Substitutions in an antibody Fv directed at a PepSY domain-containing protein

The target is a PepSY domain-containing protein from Nitrososphaerota.

Target sequence: MTPVRNQKDVEKAASRAIEALYGPEIKDLRIRVLLPFPNEHKQEGWDANVTFLLKGKQYTVDLLINQDDGQITNARLIDTMTPL

Starting Fv, numbered sequentially along each chain: VH: EVQLLESGGGLVQPGGSLRLSCAASGFTFSDYYMSWVRQAPGKGLEWVSSISGLTGSTYYADSVKGRFTISRDNSKNTLYLQMNSLRAEDTAVYYCARDYPTGSDYGDGFDVWGQGTTVTVSS VL: QAVLTQPASLSASPGASASLTCTLRSGINVGNYDIYWYQQKPGSPPQYLLRYYSDSDKQQGSGVPSRFSGSKDASANAGILLISGLQSEDEADYYCMIDHLLSTVFGGGTKLTVL

This is the structural model for those sequences.
Amino acid sequence: MTPVRNQKDVEKAASRAIEALYGPEIKDLRIRVLLPFPNEHKQEGWDANVTFLLKGKQYTVDLLINQDDGQITNARLIDTMTPL
Amino acid sequence: EVQLLESGGGLVQPGGSLRLSCAASGFTFSDYYMSWVRQAPGKGLEWVSSISGLTGSTYYADSVKGRFTISRDNSKNTLYLQMNSLRAEDTAVYYCARDYPTGSDYGDGFDVWGQGTTVTVSS
Amino acid sequence: QAVLTQPASLSASPGASASLTCTLRSGINVGNYDIYWYQQKPGSPPQYLLRYYSDSDKQQGSGVPSRFSGSKDASANAGILLISGLQSEDEADYYCMIDHLLSTVFGGGTKLTVL
Repeated sequence: MTPVRNQKDVEKAASRAIEALYGPEIKDLRIRVLLPFPNEHKQEGWDANVTFLLKGKQYTVDLLINQDDGQITNARLIDTMTPL
Repeated sequence: EVQLLESGGGLVQPGGSLRLSCAASGFTFSDYYMSWVRQAPGKGLEWVSSISGLTGSTYYADSVKGRFTISRDNSKNTLYLQMNSLRAEDTAVYYCARDYPTGSDYGDGFDVWGQGTTVTVSS
Repeated sequence: QAVLTQPASLSASPGASASLTCTLRSGINVGNYDIYWYQQKPGSPPQYLLRYYSDSDKQQGSGVPSRFSGSKDASANAGILLISGLQSEDEADYYCMIDHLLSTVFGGGTKLTVL
């Protein structure tokens, strides 16, 4: 298990998680918002709002990521939209 | 040996555009994040932008968002920085740097730097 | 204010030690960050020195002498670069760096004078 200490570690963990949830055809994954979870003083992980493209639609998903091992402790679909 | 060589710097008027290139050799280019870091005359280092070798995700300093575009061509081992709407404060030496590995291994950020290319934005 | 603060200058004698500080702003905790250090001599690009996270998780840059070492001072919320046995060639600018949220941030740099 790999610690998650920065946005680049978050990208690796998020890419694995989103590919596992939505399949290998996802594209253009980006971290839109990144916050320490639950807060900067008691940080146990990361709250990452990510977007990606799949089959012509943009998905927005919130991920909670454990900082010690990079495991996803929660994933929540926020929105889907057709990009302009 | 690992090498990075920047090019494309020059003199440009405010509002103008310039494209920088960085030729990489001696390592598997696609296995690394790549970054641009700049240094204004007599000033410190300022991170400009980074790009993932894994996903192509891009990251920008607030000072350049919307004006600069980082890109890479893994088949040519080349990193690019398209700079638009240039301002006097963009005057600097621009360094290409190898950033973290994109794989499962932890590596060191900015462990190899190029010699830099100079951009001067002046009327 | 600034994410990382470094003193602008520091002087020390040949053979002595220099302790260069990199203080994180209030609200972020040095214990959660890899602290990177770079050396820059006039007319040259920066060179990677080392990374420090903890005594069990650190890395020396290729060819960097062991007299360069990293540490953290938790009570000061700071990363520390220690240079022991100072030599004249250690006279340079020194930068710290962290990855913070979606950005990479450098400190303002410290000019070390060996005299």

All structures and outcomes here are computed predictions, and none has been confirmed by experiment.

1. The first round combines heavy-chain T55D with light-chain L101Q. The threonine lies against target E11 and hydrogen-bonds to it, while the leucine grazes target Q7, L34, P36 and W46. Predicted affinity falls, and the starting design is kept. No reliable binding mode emerges. An aspartate could be repelled by target E11, but its effect cannot be separated from that of the glutamine.

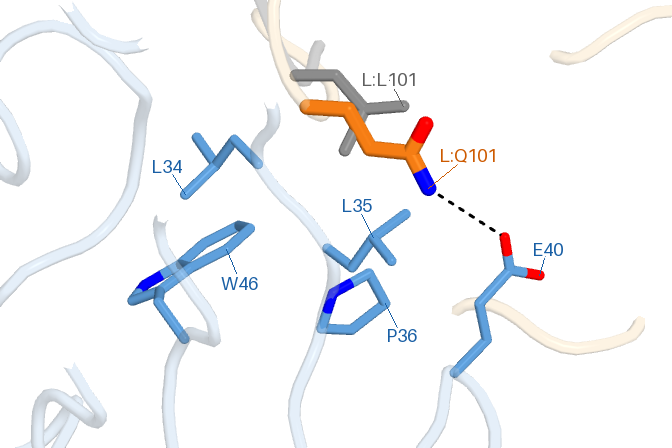
Light-chain L101Q with target L34, L35, P36, E40 and W46; close-ups show the old side chain in gray, the new one in orange and target residues in blue. Throughout, dashed lines are the polar contacts of just the one model drawn; some don't hold up in repeat predictions, and the text doesn't count them.

2. Heavy-chain P101Y replaces a CDR-H3 proline whose backbone hydrogen-bonds to target K12. The substitution is predicted to be tolerated, without gain, and is not carried forward. The tyrosine only brushes K12, which suggests that this particular bond is dispensable.

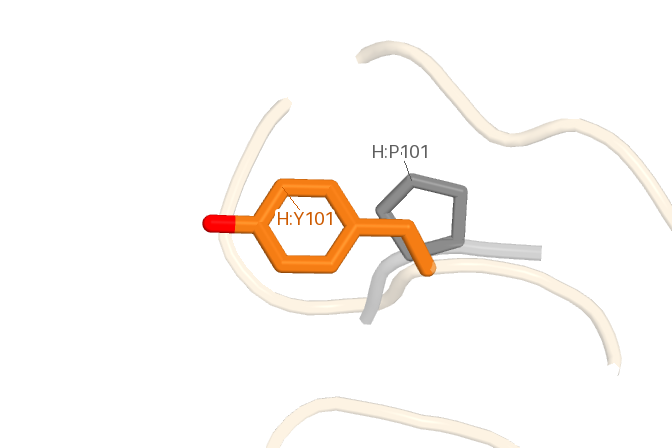
Heavy-chain P101Y, with no target residue near enough to draw.

3. Heavy-chain T102Y enlarges the next residue, which has only marginal contact with target K12. Predicted binding is essentially unchanged, and threonine stays. The ring rests against K12, but hydrogen bonds from heavy-chain S57 to target E11 and from heavy-chain P101 to target K12 disappear, so gains and losses may cancel.

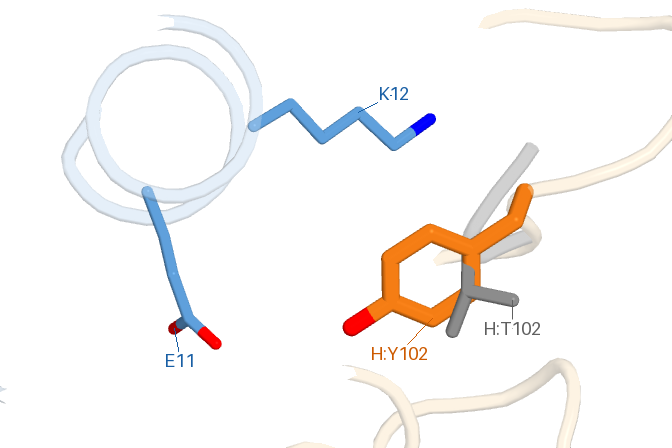
Heavy-chain T102Y beside target E11 and K12.

4. Heavy-chain G103L is paired with light-chain D57R. The glycine backbone hydrogen-bonds to target K12, and the CDR-L2 aspartate forms a salt bridge with target R5. Predicted binding is far weaker, and both are discarded. The complex cannot be modelled with confidence. Arginine facing arginine is a plausible cause, as is a leucine crowding the CDR-H3 loop.

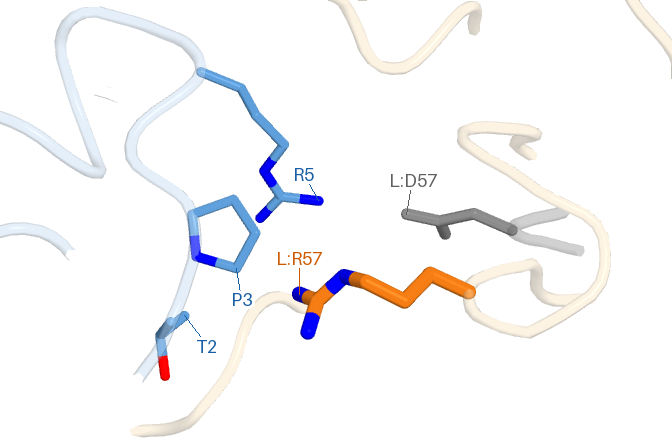
Light-chain D57R with target T2, P3 and R5.

5. Heavy-chain L54I and Y100G alter a leucine with no persistent target contact and a tyrosine that lies against target K8. Predicted affinity holds about level, and neither is adopted. The isoleucine makes no lasting contact, and the glycine scarcely reaches K8. Heavy-chain S52 loses its bond to target E11, while light-chain L102 gains contact with target V33, perhaps compensating.

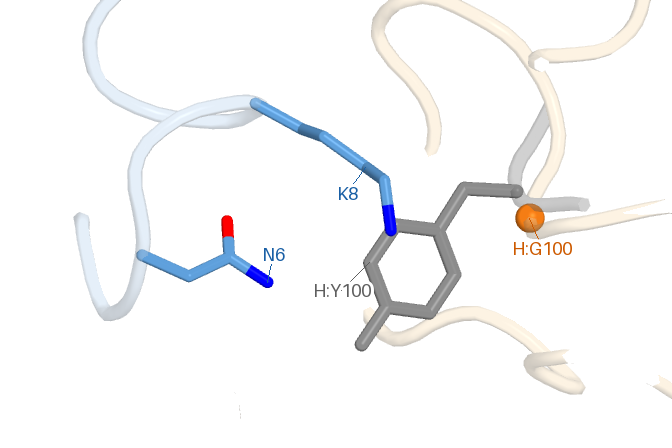
Heavy-chain Y100G near target N6 and K8.

6. Heavy-chain Y106R replaces a CDR-H3 tyrosine that rests on target P3. Predicted affinity rises sharply, making this the best design so far. The arginine extends along target T2, P3 and R5 and forms a salt bridge with target D9, and the backbone of heavy-chain D105 gains a bond to target K12. The charge pairing and broader packing appear to outweigh the nearby positive charge of target R5.

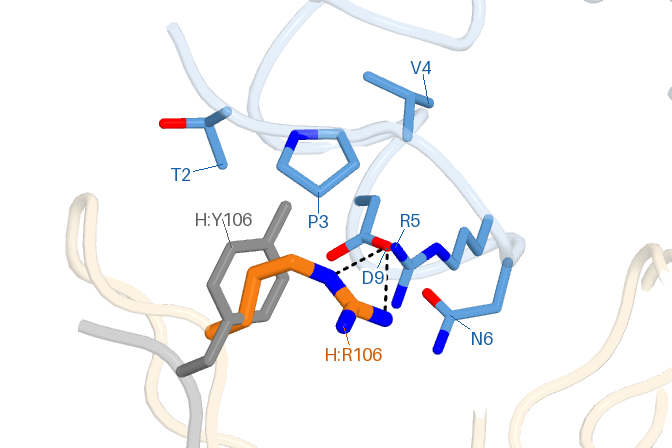
Heavy-chain Y106R with target T2, P3, V4, R5, N6 and D9.

7. Heavy-chain Y33R changes a CDR-H1 tyrosine that sits against target K8 and E11, hydrogen-bonding to E11 and to the K8 backbone. It is predicted to be damaging and is dropped. The arginine still touches K8 but loses those bonds, and contacts made by heavy-chain Y59, Y100 and D105 also lapse. A positive charge beside the lysine probably compounds the loss.

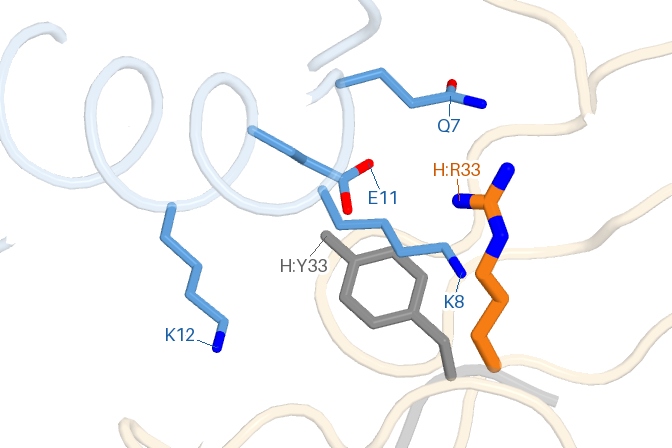
Heavy-chain Y33R among target Q7, K8, E11 and K12.

8. Heavy-chain G103E and light-chain L102H replace the glycine bonded to target K12 and a CDR-L3 leucine in contact with target I31 and L34. Predicted affinity falls steeply, so neither is kept. Without a dependable model of the complex, the cause is uncertain: the heavy-chain loop may need glycine's flexibility, or histidine may suit the nonpolar patch poorly.

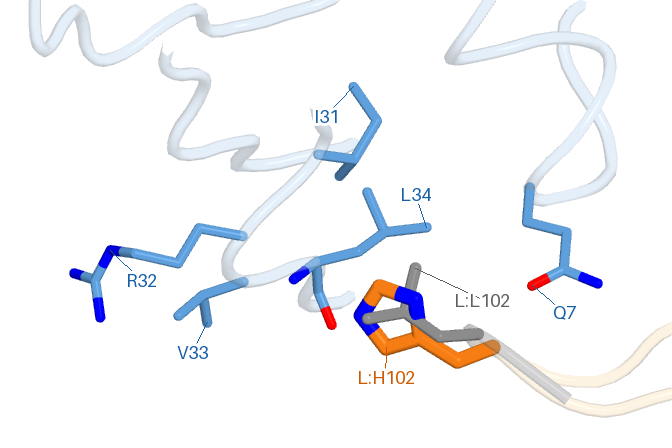
Light-chain L102H with target Q7 and I31 to L34.

9. Heavy-chain R106P accompanies light-chain L102G. The arginine pairs with target D9 and covers target T2, P3 and R5, while the leucine meets target I31 and L34. The combination is predicted to be severely damaging and is set aside. No trustworthy arrangement results. Proline cannot form the salt bridge and glycine has no side chain to pack, so either could be responsible.

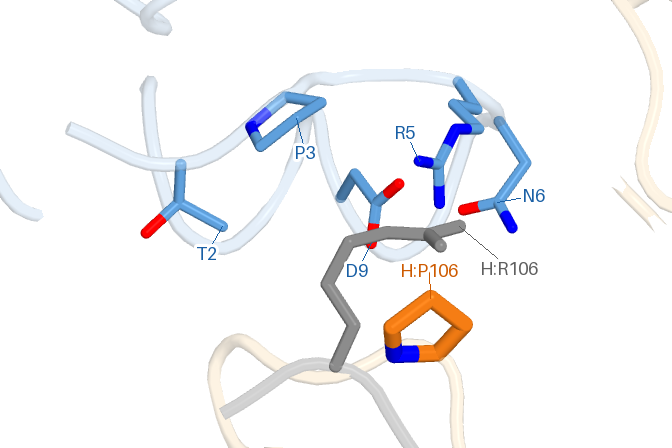
Heavy-chain R106P with target T2, P3, R5, N6 and D9.

10. Heavy-chain L54H and light-chain L102K replace two leucines, the first now touching target K12 and the second target I31 and L34. Predicted binding is much weaker, and both leucines remain. The new contacts cannot be placed reliably. Lysine against a nonpolar patch would plausibly be costly, although the histidine may contribute.

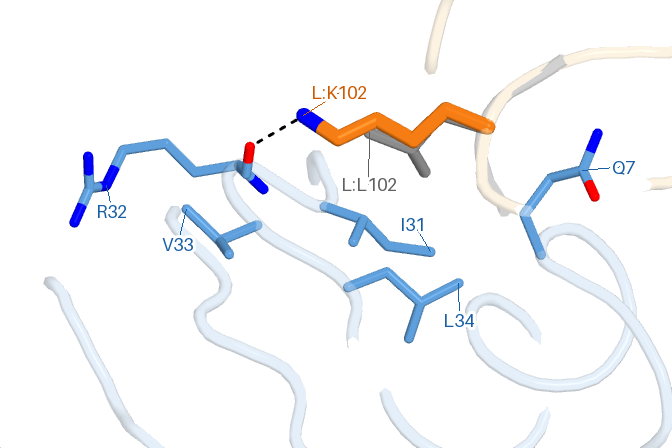
Light-chain L102K with target Q7 and I31 to L34.

11. Heavy-chain T55R is tried with light-chain G27N. The threonine hydrogen-bonds to target E11, whereas the glycine only skims target E40. Predicted affinity falls, and the pair is not retained. The arginine turns to bond with target S15, and the asparagine remains peripheral. Heavy-chain S52 loses target E11 and heavy-chain L54 loses target K12, suggesting a loosened CDR-H2, though neither substitution is tested alone.

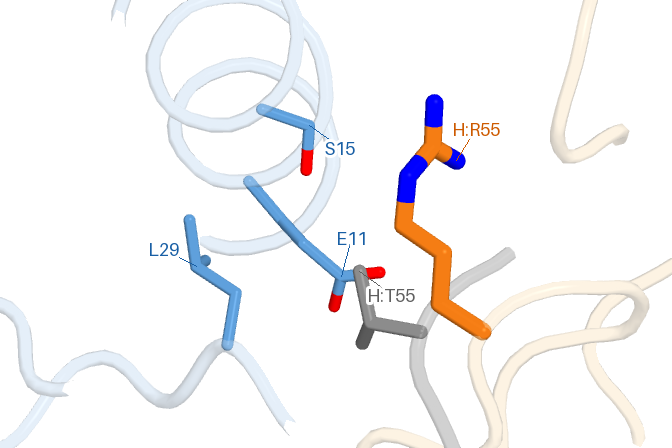
Heavy-chain T55R near target E11, S15 and L29.

12. Light-chain D99L replaces a CDR-L3 aspartate that hydrogen-bonds to target N6, touches target Q7 and forms a salt bridge with target K8. Predicted binding is weaker, so aspartate stays. Leucine keeps only nonpolar contact with N6. Heavy-chain Y100 and R106 gain hydrogen bonds, but these apparently do not make up for removing an acid from this polar site.

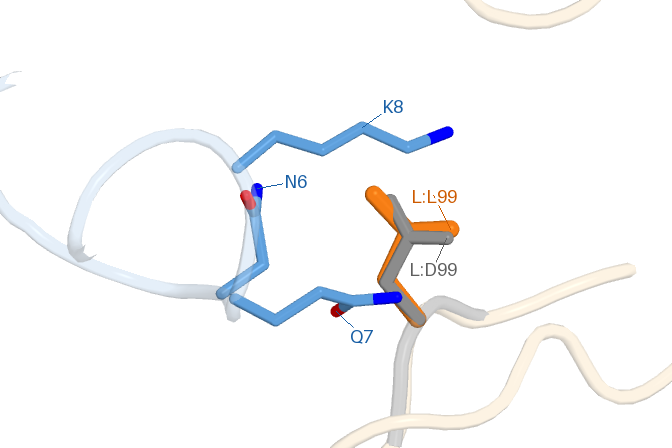
Light-chain D99L with target N6, Q7 and K8.

13. Light-chain Y53N and L101S shorten a tyrosine lying against target R5 and a leucine loosely touching target Q7, L34, P36 and W46. Together they are predicted to be highly damaging and are rejected. The modelled complex is too uncertain to interpret, although lost packing surface at either site is a reasonable guess.

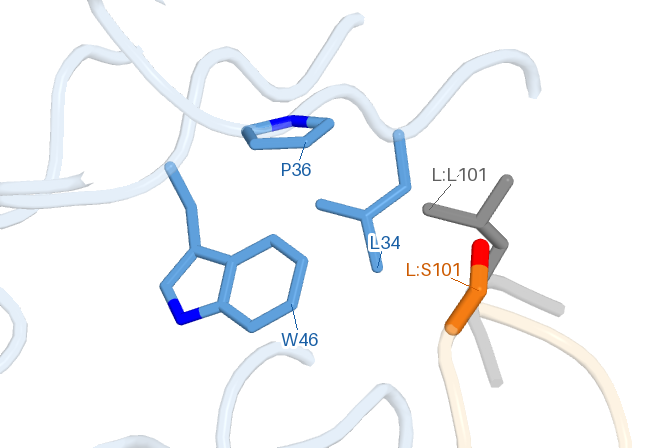
Light-chain L101S near target L34, P36 and W46.

14. Heavy-chain S52A and S57E change CDR-H2 serines that both hydrogen-bond to target E11, the latter also bonding to the backbone of target L29. There is a large fall in predicted affinity, and the serines are kept. No credible binding mode is found. Removing hydrogen-bond donors while placing an acid beside target E11 probably disfavors the pair.

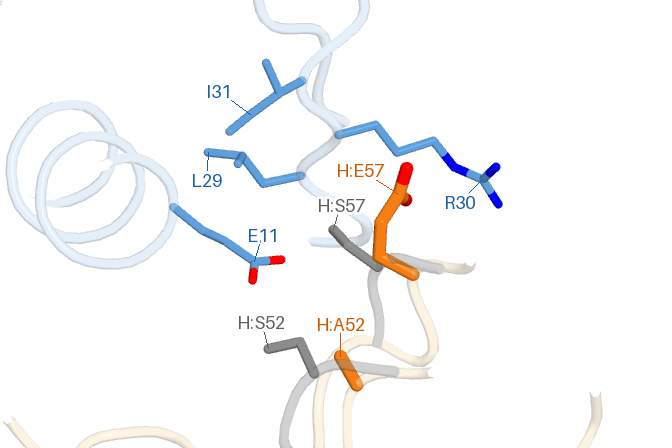
Heavy-chain S52A and S57E with target E11, L29, R30 and I31.

15. Heavy-chain S57A alone removes the hydroxyl that bonds to target E11 and L29. It is predicted to be advantageous and joins heavy-chain Y106R in the best design so far. Alanine settles against target R30, heavy-chain Y100 shifts from target D9 to N6, and heavy-chain D105 loses its bond to target K12. A small nonpolar group may suffice because other residues already supply donors to E11.

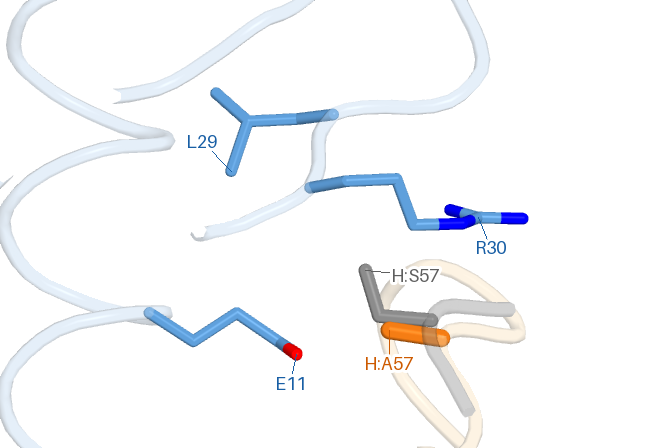
Heavy-chain S57A with target E11, L29 and R30.

16. Heavy-chain G56W and R106E replace a glycine at the edge of target R30 and the arginine paired with target D9. Predicted binding is far weaker, and neither is carried forward. Neither new side chain holds a steady contact, and heavy-chain Y100 returns from target N6 to D9. Repulsion between the glutamate and D9 would agree with round 6, but the bulky tryptophan may share the blame.

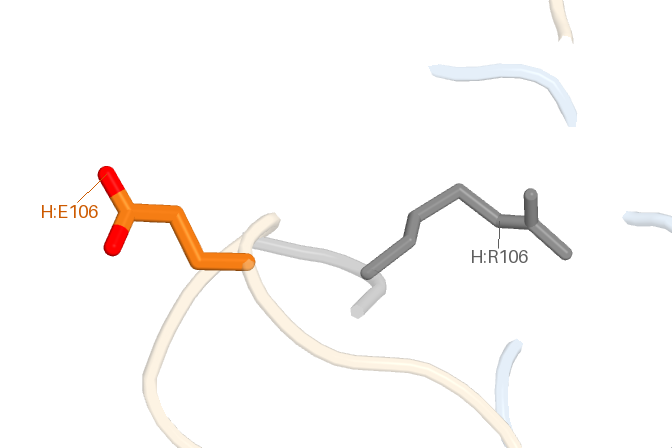
Heavy-chain R106E, with the old binder superimposed on the new pose and no target residue near enough to draw.

17. Heavy-chain G53D is combined with light-chain S103P. The glycine has no stable target contact, and the serine just reaches target Q7. Predicted affinity rises, and both enter the best design so far. Neither new residue engages the target steadily, so direct contacts do not explain the gain. Heavy-chain Y33 and S50 gain hydrogen bonds to target K8, while light-chain L102 leaves target I31 and L34 and heavy-chain Y59 leaves target Q7. Either substitution may act by repositioning the loops.

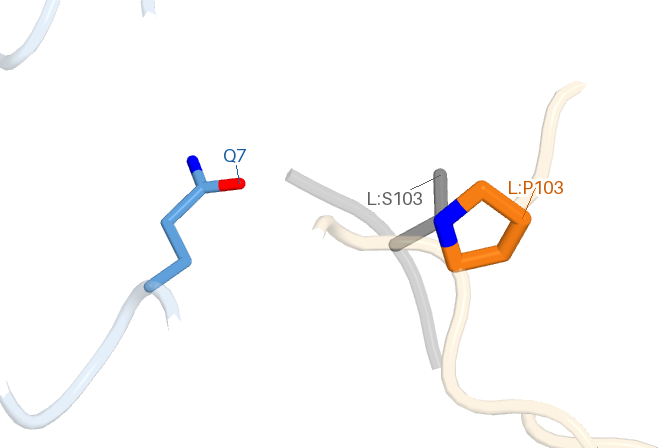
Light-chain S103P near target Q7.

18. Light-chain L101Y enlarges a leucine that now nestles against target L34, P36 and W46. The substitution is predicted to be damaging, and leucine is retained. Tyrosine keeps P36 and W46 but loses L34, and the backbone bond from heavy-chain D105 to target K12 disappears. The patch seems to fit a branched aliphatic group better than a larger ring.

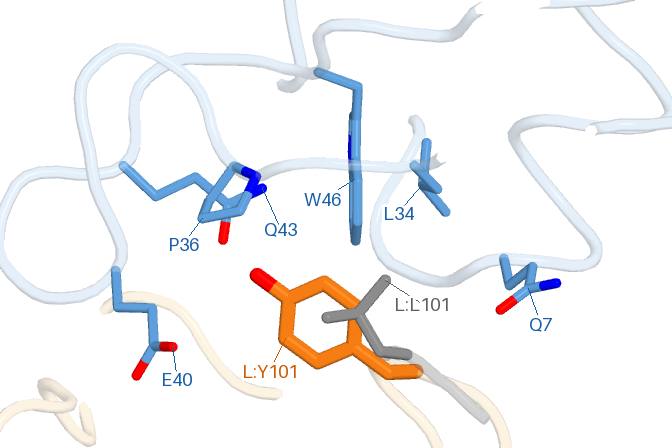
Light-chain L101Y with target Q7, L34, P36, E40, Q43 and W46.

The best design overall comes from round 17 and carries heavy-chain G53D, S57A and Y106R with light-chain S103P. Its predicted binding is far stronger than that of the starting design, and its interface is modelled with confidence.

Final sequence: VH: EVQLLESGGGLVQPGGSLRLSCAASGFTFSDYYMSWVRQAPGKGLEWVSSISDLTGATYYADSVKGRFTISRDNSKNTLYLQMNSLRAEDTAVYYCARDYPTGSDRGDGFDVWGQGTTVTVSS VL: QAVLTQPASLSASPGASASLTCTLRSGINVGNYDIYWYQQKPGSPPQYLLRYYSDSDKQQGSGVPSRFSGSKDASANAGILLISGLQSEDEADYYCMIDHLLPTVFGGGTKLTVL

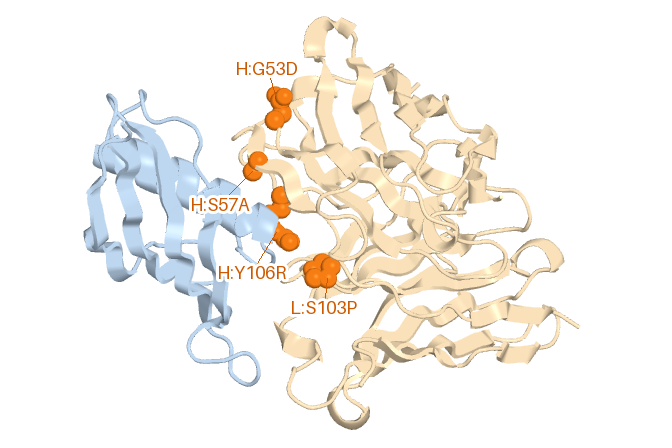
The final complex, with the target in pale blue, the binder in pale orange and side chains that differ from the start as orange spheres.

The predictions favor a binder that complements the charged helical face formed by target K8, D9, E11 and K12. The clearest preference is for arginine at heavy-chain 106, reaching target D9 while lying along the target's N-terminal segment. Tyrosine at heavy-chain 33 supplies packing and hydrogen bonds, heavy-chain S52 and T55 offer neutral donors to target E11, and alanine is preferred to serine at heavy-chain 57. Heavy-chain D99 pairs with target K8, and the CDR-H3 backbone, including G103, holds target K12. Heavy-chain D53 and light-chain P103 are favored as a pair, apparently indirectly.

On the light chain, the favored design meets target R5 with D34, D57 and Y53, keeps aspartate at 99 beside target N6, and sets L101 against target L34, P36 and W46. Leucine is also the safest choice at light-chain 102, although it ends up against target Q7 and was only ever replaced alongside another substitution.

The predictions argue directly against arginine at heavy-chain 33, leucine at light-chain 99 and tyrosine at light-chain 101. Paired substitutions suggest, less firmly, avoiding acids beside target D9 or E11, a base at light-chain 57 or heavy-chain 55, and bulky replacements for heavy-chain G103.